The target was the ATP synthase F1 complex delta/epsilon subunit N-terminal domain-containing protein from Katanobacteria.

Target sequence: MSTQKITEESNQKIHIYVGSPEKILFEGEAIGLTTFNSKGEFSIIPQHINFRTLIQDKIAVHVSNDDIKEFTISKGVLSFSNNKLEAYII

Starting nanobody, numbered sequentially along its chain: QVQLQESGGGLVQAGGSLRLSCAVSGSIFSIYVVDWYRQAPGKQRELVASLNQIGGTDYADSVKGRFTITRDNAKNTVYLQMNSLKPEDTAVYYCHAILSRTGRLLDREEYWGQGTQVTVSS

The two are predicted to dock like this:
Amino acid sequence: MSTQKITEESNQKIHIYVGSPEKILFEGEAIGLTTFNSKGEFSIIPQHINFRTLIQDKIAVHVSNDDIKEFTISKGVLSFSNNKLEAYII
Amino acid sequence: QVQLQESGGGLVQAGGSLRLSCAVSGSIFSIYVVDWYRQAPGKQRELVASLNQIGGTDYADSVKGRFTITRDNAKNTVYLQMNSLKPEDTAVYYCHAILSRTGRLLDREEYWGQGTQVTVSS
């Protein structure tokens, strides 16, 4: 009783905000987010533990498997708390 | 097929230590989260420790400072080091993971191990 595929309908989503001092790049619901830190690529899924980290290079917001919004970035700070993700980039 | 295999449980005296292992096998693209849960008789299963892809950790208050979750990426194995064990830590400990075999987040799957018994005598 070891496996259950997590379908889009059974999945929770994350509320994601990505912004710079000048503009909002993305705000909405998504199934996850992929980005980079100094050690490499990582992804955030719904109900992820709370954490904060520096990010770099690129953000990919996975609205669905067929709808991925990508943003090239220099640096940023990512905060995940209470199933909400905020990324502040430059 | 992906499998989670726990090991390292057993009988230990109060104040002692055990290290649990959770070996994750199969064709796996990414492991997003690995957790340890425990369930004592007559109680609900509770989260003990969680580890994300970048080394972020979280712990139940009852185990903070005594338990440490770590990962060996080369072996796809997650460890729970349990120090200063108390009779209240007696439970079946379960490894739990959310991972993708394809690299697509929508394809992520939830897996549970079979559990390993930890018994702490007074």

All structures and binding effects described here were inferred by computation, and none was measured.

With p.Tyr32Trp/p.Thr57Tyr/p.Arg104Glu/p.Glu109Asp in place, the target was predicted to be engaged far worse than by the starting nanobody, which remained the parent sequence. In the parent, CDR1 Tyr32 lay against target Ser43 and Ile45, CDR2 Thr57 grazed Ile49, and CDR3 Arg104 and Glu109 met Asn65 and Lys5, respectively. The variant could not be placed reliably, and no single substitution could be blamed.

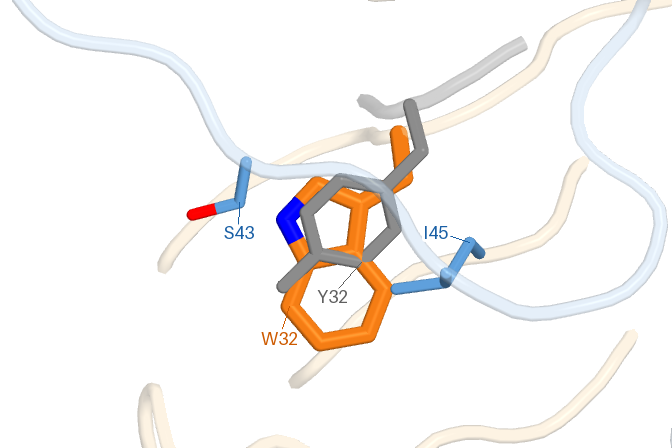
Position 32 in p.Tyr32Trp is shown by target Ser43 and Ile45, with the old side chain gray, the new one orange and target residues blue. In every panel, a dashed line is a polar contact in that particular model; the text counts only contacts that most of the models share.

On the next prediction, p.Leu105Phe would leave binding about the same. Leu105, in CDR3, rested on target Gly32 and His62. Phenylalanine kept these contacts and also reached Ile31, Ser43 and Ile45. The strand surface evidently had room for a ring, but wider contact brought no clear benefit, and the substitution was not kept.

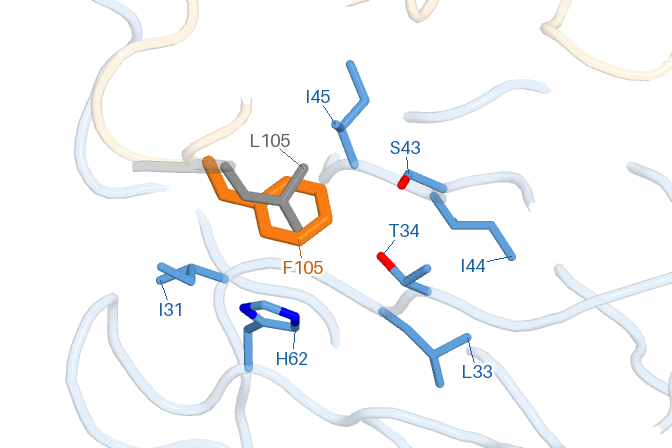
The p.Leu105Phe site is shown with target Ile31, Ser43, Ile45 and His62.

The p.Asp58Gln/p.Leu105Phe/p.Asp107His/p.Arg108Ile design was predicted to perform worse than the parent sequence. Originally, CDR2 Asp58 touched target Ile49, while in CDR3 Asp107 brushed Asn65 and Arg108 lay along Ile6, Ile45 and Pro46. No dependable complex emerged. Since Phe105 had been tolerated alone, suspicion fell on the other substitutions or on the combination.

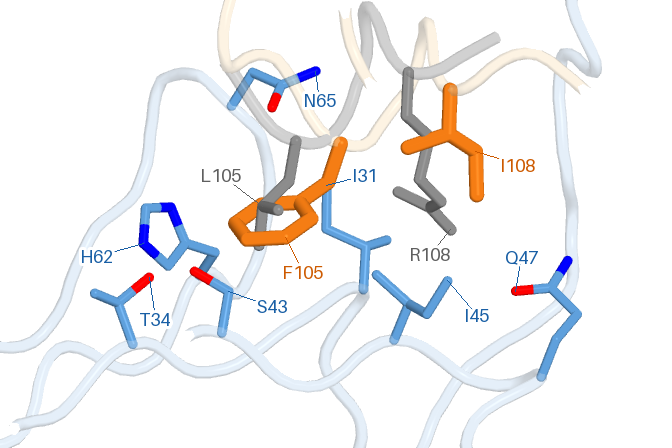
The p.Leu105Phe and p.Arg108Ile sites are shown with target Ile31, Ile45, His62 and Asn65.

For p.Ile98Gln/p.Leu105Pro/p.Arg108Lys/p.Glu110Gln, all in CDR3, the predicted outcome was a loss of affinity. Ile98 had leaned on target Ile45, and Glu110 had touched Ile6 and made a backbone hydrogen bond with Gln4. A polar residue beside Ile45 or a proline constraining the loop might have been costly, but the variant's placement was too uncertain to tell. The parent was retained.

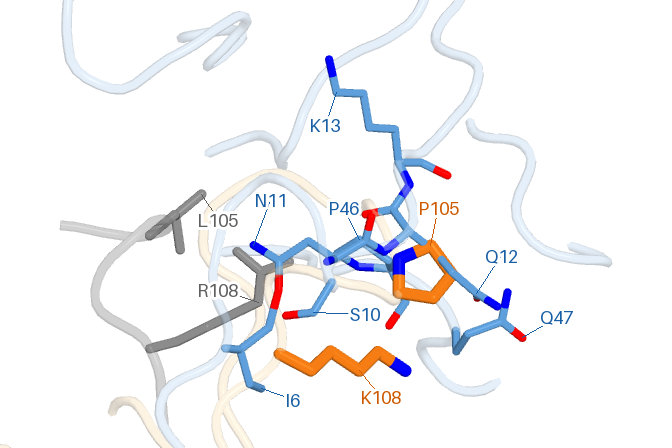
The p.Leu105Pro and p.Arg108Lys sites are overlaid on the parent's pose near target Ile6, Gln12 and Pro46.

With p.Tyr111Leu, the modelled nanobody engaged the target about as well as the parent sequence did. Tyr111, at the end of CDR3, sat against target Thr3, whereas leucine sat against Gln4. This contact with the target's N-terminal tail apparently did not need an aromatic ring. The substitution was not carried forward.

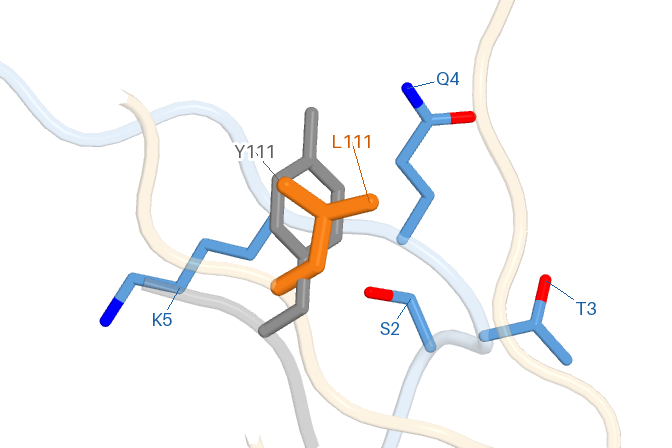
The p.Tyr111Leu site is shown with target Thr3 and Gln4.

According to the prediction, p.Asp107Asn would make binding much stronger, and this design became the parent sequence. Asp107 had only skimmed target Asn65, and asparagine made no lasting target contact at all. The differences lay elsewhere. Framework Leu47 gained contact with target His48, CDR2 Ser50 met Ile49, and CDR2 Asn52 exchanged its contact with His48 for a hydrogen bond to Gln47. Arg108 now hydrogen-bonded to the backbone of target Ile31. Removing a negative charge may have let CDR3 settle differently, although the local contacts did not explain the gain.

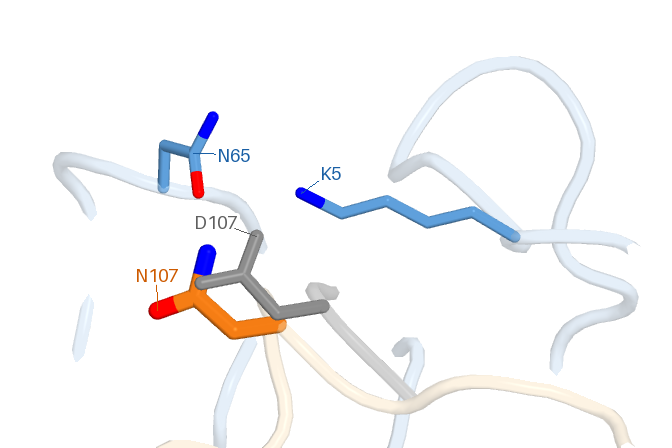
The p.Asp107Asn site is shown with target Lys5 and Asn65.

The p.Tyr32Val/p.Ser50Ile/p.Arg108Tyr/p.Tyr111Arg variant performed far worse in the model than the new parent sequence. It shrank the side chain lying on target Ser43 and Ile45, enlarged the one beside Ile49, removed the arginine that bonded to Ile31 and put a charge near Thr3. With no trustworthy pose, these effects could not be separated.

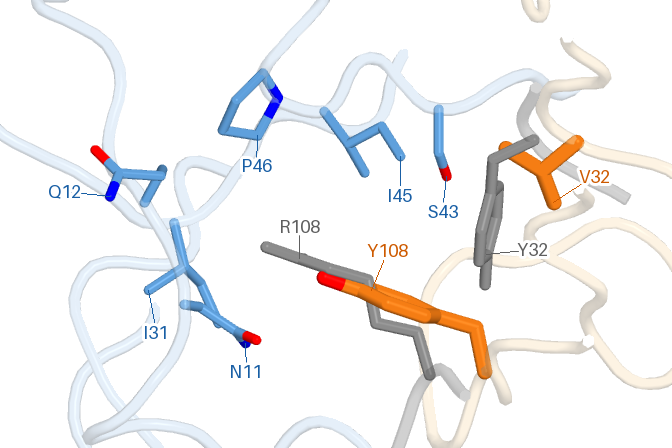
The p.Arg108Tyr and p.Tyr32Val sites are overlaid on the parent's pose near target Ile31, Ser43 and Ile45.

For p.Ile54Trp, the prediction was a large loss of affinity relative to the parent. Ile54, in CDR2, nestled against target Phe42, Phe51 and Thr53, a largely nonpolar patch formed by strands. Tryptophan gave no reliable complex. It is also hydrophobic, so the likelier problem was its size and shape.

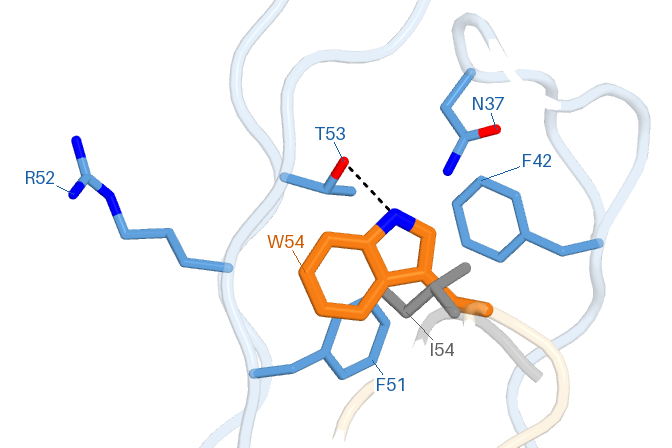
The p.Ile54Trp site is shown with target Phe42, Phe51 and Thr53.

With p.Glu109Lys in place, predicted engagement was far poorer than with the parent sequence. Glu109 had lain against target Lys5, whereas lysine only grazed Ile6. The hydrogen bond from binder Asn52 to Gln47 and the contact of Tyr111 with Thr3 also disappeared. In this pose, placing a positive charge near Lys5 plausibly disturbed the fit against the target's tail.

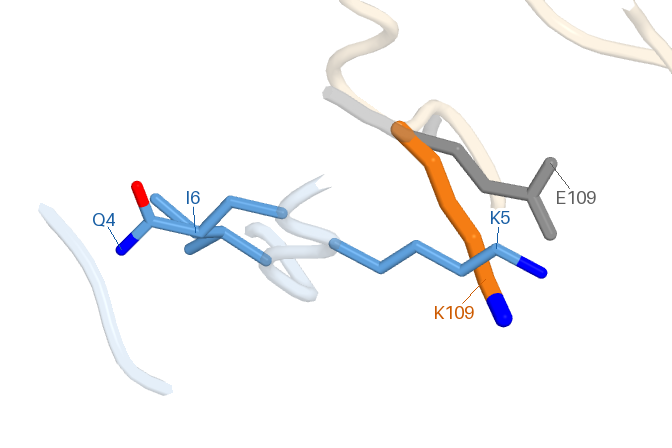
The p.Glu109Lys site is shown with target Gln4, Lys5 and Ile6.

By computation, p.Arg108Phe would make binding much weaker than the parent's. Arg108 both lay on target Ile45 and donated a hydrogen bond to the backbone of Ile31. A phenyl ring could offer nonpolar surface but no such bond, and the variant found no convincing pose. This isolated substitution suggested that arginine's reach and polar tip mattered.

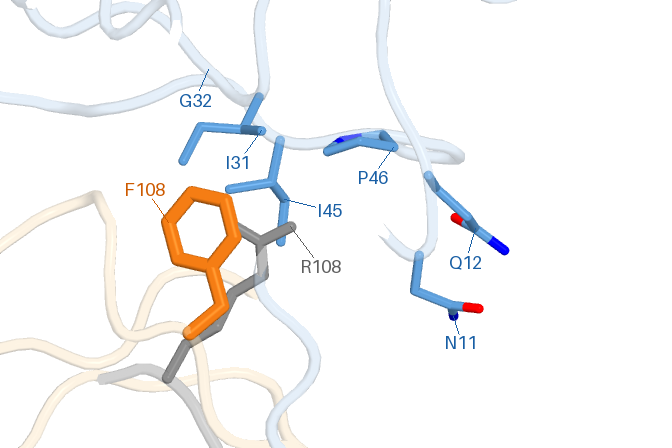
The p.Arg108Phe site is shown with target Gln12, Ile31 and Ile45.

Against the target, the p.Glu109Val variant was predicted to fare far worse than the parent sequence. Valine made only glancing contact with target Lys5 and Ile6, and binder Tyr111 again lost Thr3. Because valine is neutral, repulsion could not explain both single substitutions here. More probably, glutamate's length and negative charge helped hold the tail in this arrangement.

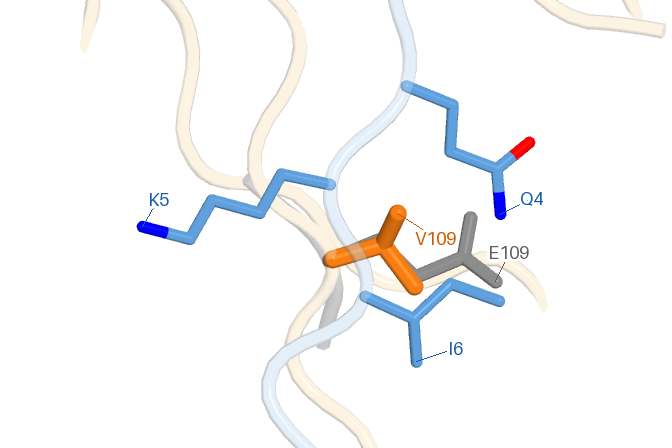
The p.Glu109Val site is shown with target Gln4, Lys5 and Ile6.

The computed outcome for p.Val33Gln was a large loss of affinity, leaving the parent unchanged. Val33, in CDR1, fitted against target Ile45 and Gln47, while glutamine merely brushed His48 and Ile49. The binder also lost the Leu47 contact with His48 and the hydrogen bonds from Asn52 to Gln47 and from Arg108 to Ile31. A longer, polar side chain seemed to unseat the surrounding interface.

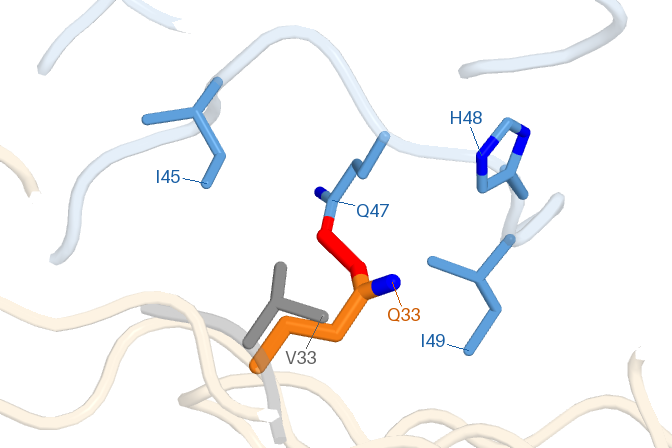
The p.Val33Gln site is shown with target Ile45, Gln47, His48 and Ile49.

Carrying p.Tyr32Arg/p.Leu105Ile/p.Leu106Asn/p.Arg108Pro, the nanobody was expected to engage the target far less well than the parent sequence. CDR3 Leu106 had covered target Ile31 and Asn65, and asparagine offered less nonpolar surface for that role. Tyr32 and Arg108 were also taken from Ile45, and Leu105 from Gly32 and His62. The pose was unresolved, so the loss belonged to the set as a whole.

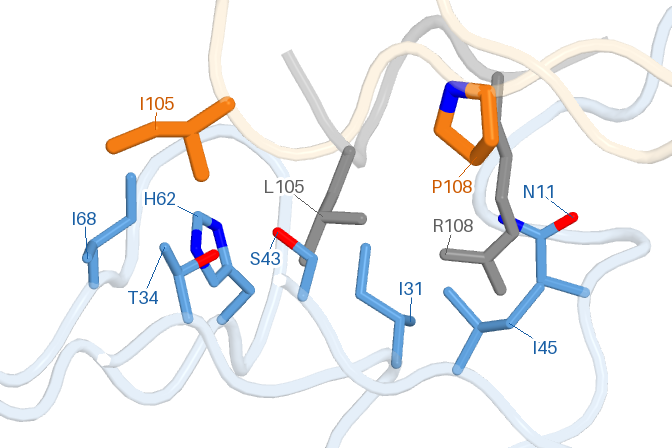
The p.Leu105Ile and p.Arg108Pro sites are overlaid on the parent's pose near target Ile31, Ile45 and His62.

On this prediction, p.Asp58Phe/p.Leu99Ile/p.Leu105Phe/p.Glu109Lys would make binding stronger, and the design became the parent sequence. Where Asp58 had touched target Ile49, Phe58 lay against both His48 and Ile49. Phe105 extended from Gly32 and His62 to Ile31, Ser43 and Ile45, and its backbone hydrogen-bonded to Asn65. CDR3 position 99 had no persistent target contact before or after. The pose shifted, with Lys109 leaving Lys5 to skim Thr7, Glu8 and Glu9, and Tyr111 losing Thr3.

In earlier backgrounds, Phe105 alone had been neutral and Lys109 alone strongly unfavorable. The shift may have made lysine acceptable by moving it toward acidic residues, and the rings may have improved packing, but no substitution could be credited individually.

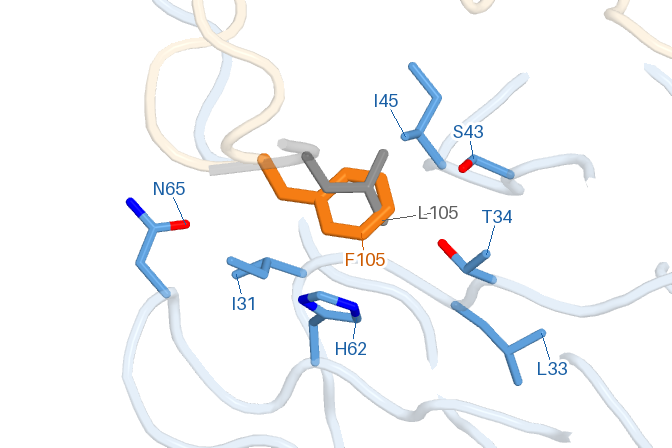
The p.Leu105Phe site is shown with target Ile31, Ser43, Ile45, His62 and Asn65.

The p.Leu51Trp/p.Gln53Asn/p.Arg108Trp/p.Tyr111Ser variant was predicted to perform far worse than this parent sequence. CDR2 Gln53 had hydrogen-bonded to the backbone of target Ser43, and Arg108 to the backbones of Gln12 and Ile31. Leu51 and Tyr111 had only lightly touched Ile49 and Thr7, respectively. Shortening the glutamine or replacing the arginine could have broken those bonds, but no reliable pose was available to confirm it.

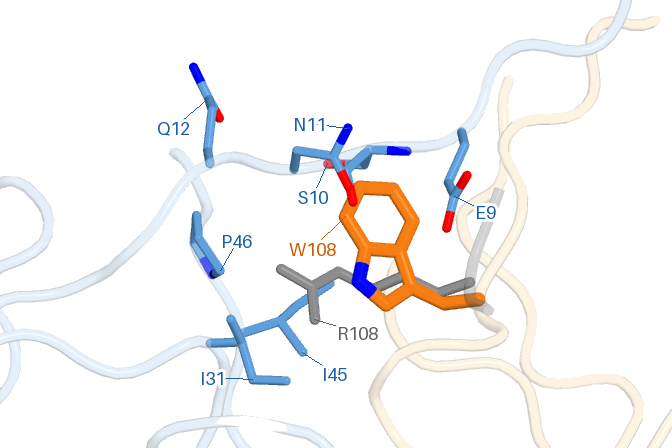
The p.Arg108Trp site is overlaid on the parent's pose near target Gln12, Ile31 and Ile45.

For p.Tyr32Glu, the predicted outcome was a large loss of affinity, and the parent was kept. Tyrosine's ring had covered target Ser43 and Ile45, while glutamate, which brought a charge to this uncharged patch, yielded no credible complex. Tryptophan, valine and arginine had appeared here only alongside other substitutions, but those results were also consistent with a specific fit for tyrosine.

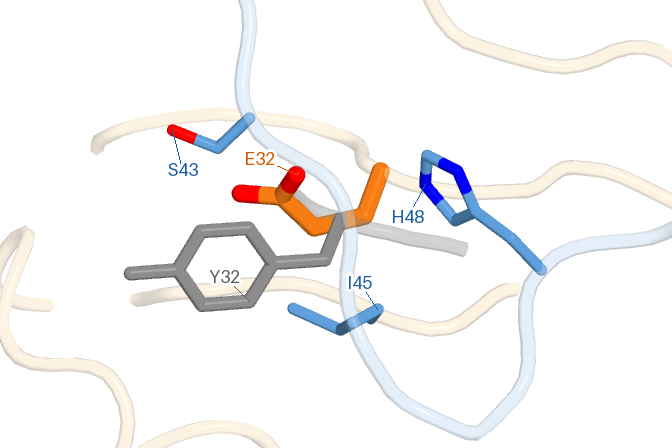
The p.Tyr32Glu site is shown with target Ser43, Ile45 and His48.

The best design overall was p.Asp58Phe/p.Leu99Ile/p.Leu105Phe/p.Asp107Asn/p.Glu109Lys, which had a confidently modelled interface and was predicted to bind far better than the starting nanobody.

Final sequence: QVQLQESGGGLVQAGGSLRLSCAVSGSIFSIYVVDWYRQAPGKQRELVASLNQIGGTFYADSVKGRFTITRDNAKNTVYLQMNSLKPEDTAVYYCHAIISRTGRFLNRKEYWGQGTQVTVSS

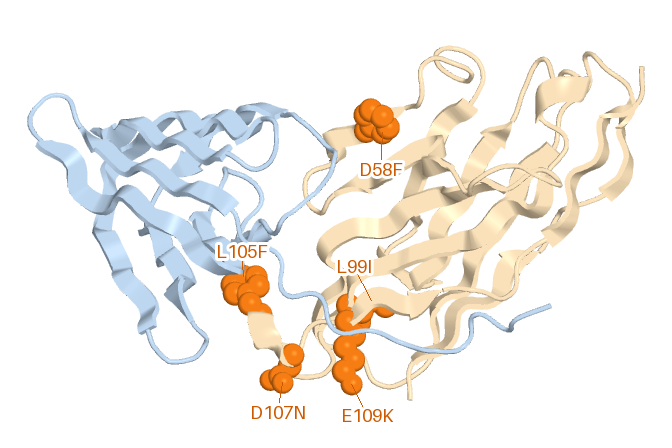
The final complex is shown with the target pale blue, the binder pale orange and side chains differing from the start as orange spheres.

Taken together, the predictions favored a binder that surrounded target Ile45, using Tyr32, a small nonpolar Val33, Ile98, Phe105 and Arg108. They favored a compact hydrophobic Ile54 against target Phe42, Phe51 and Thr53, and Leu106 over Ile31. Binder Leu47, Ser50 and Phe58 covered the target's His48 and Ile49 loop, although the phenylalanine was tested only in combination.

The favored polar contacts ran from binder Arg108 to the Gln12 and Ile31 backbones, Gln53 to the Ser43 backbone, Asn52 to Gln47, and the backbone of residues 105 and 106 to Asn65. Arg104 added a salt bridge with target Asp66. Neutral asparagine was strongly preferred to aspartate at binder position 107, despite making no steady contact.

The predictions argued against glutamate at binder position 32, glutamine at 33 and tryptophan at 54, and every design that replaced Arg108 fared worse. They also disfavored swapping Glu109 alone for lysine or valine while it faced target Lys5, since lysine was accommodated only with other substitutions and a shifted pose.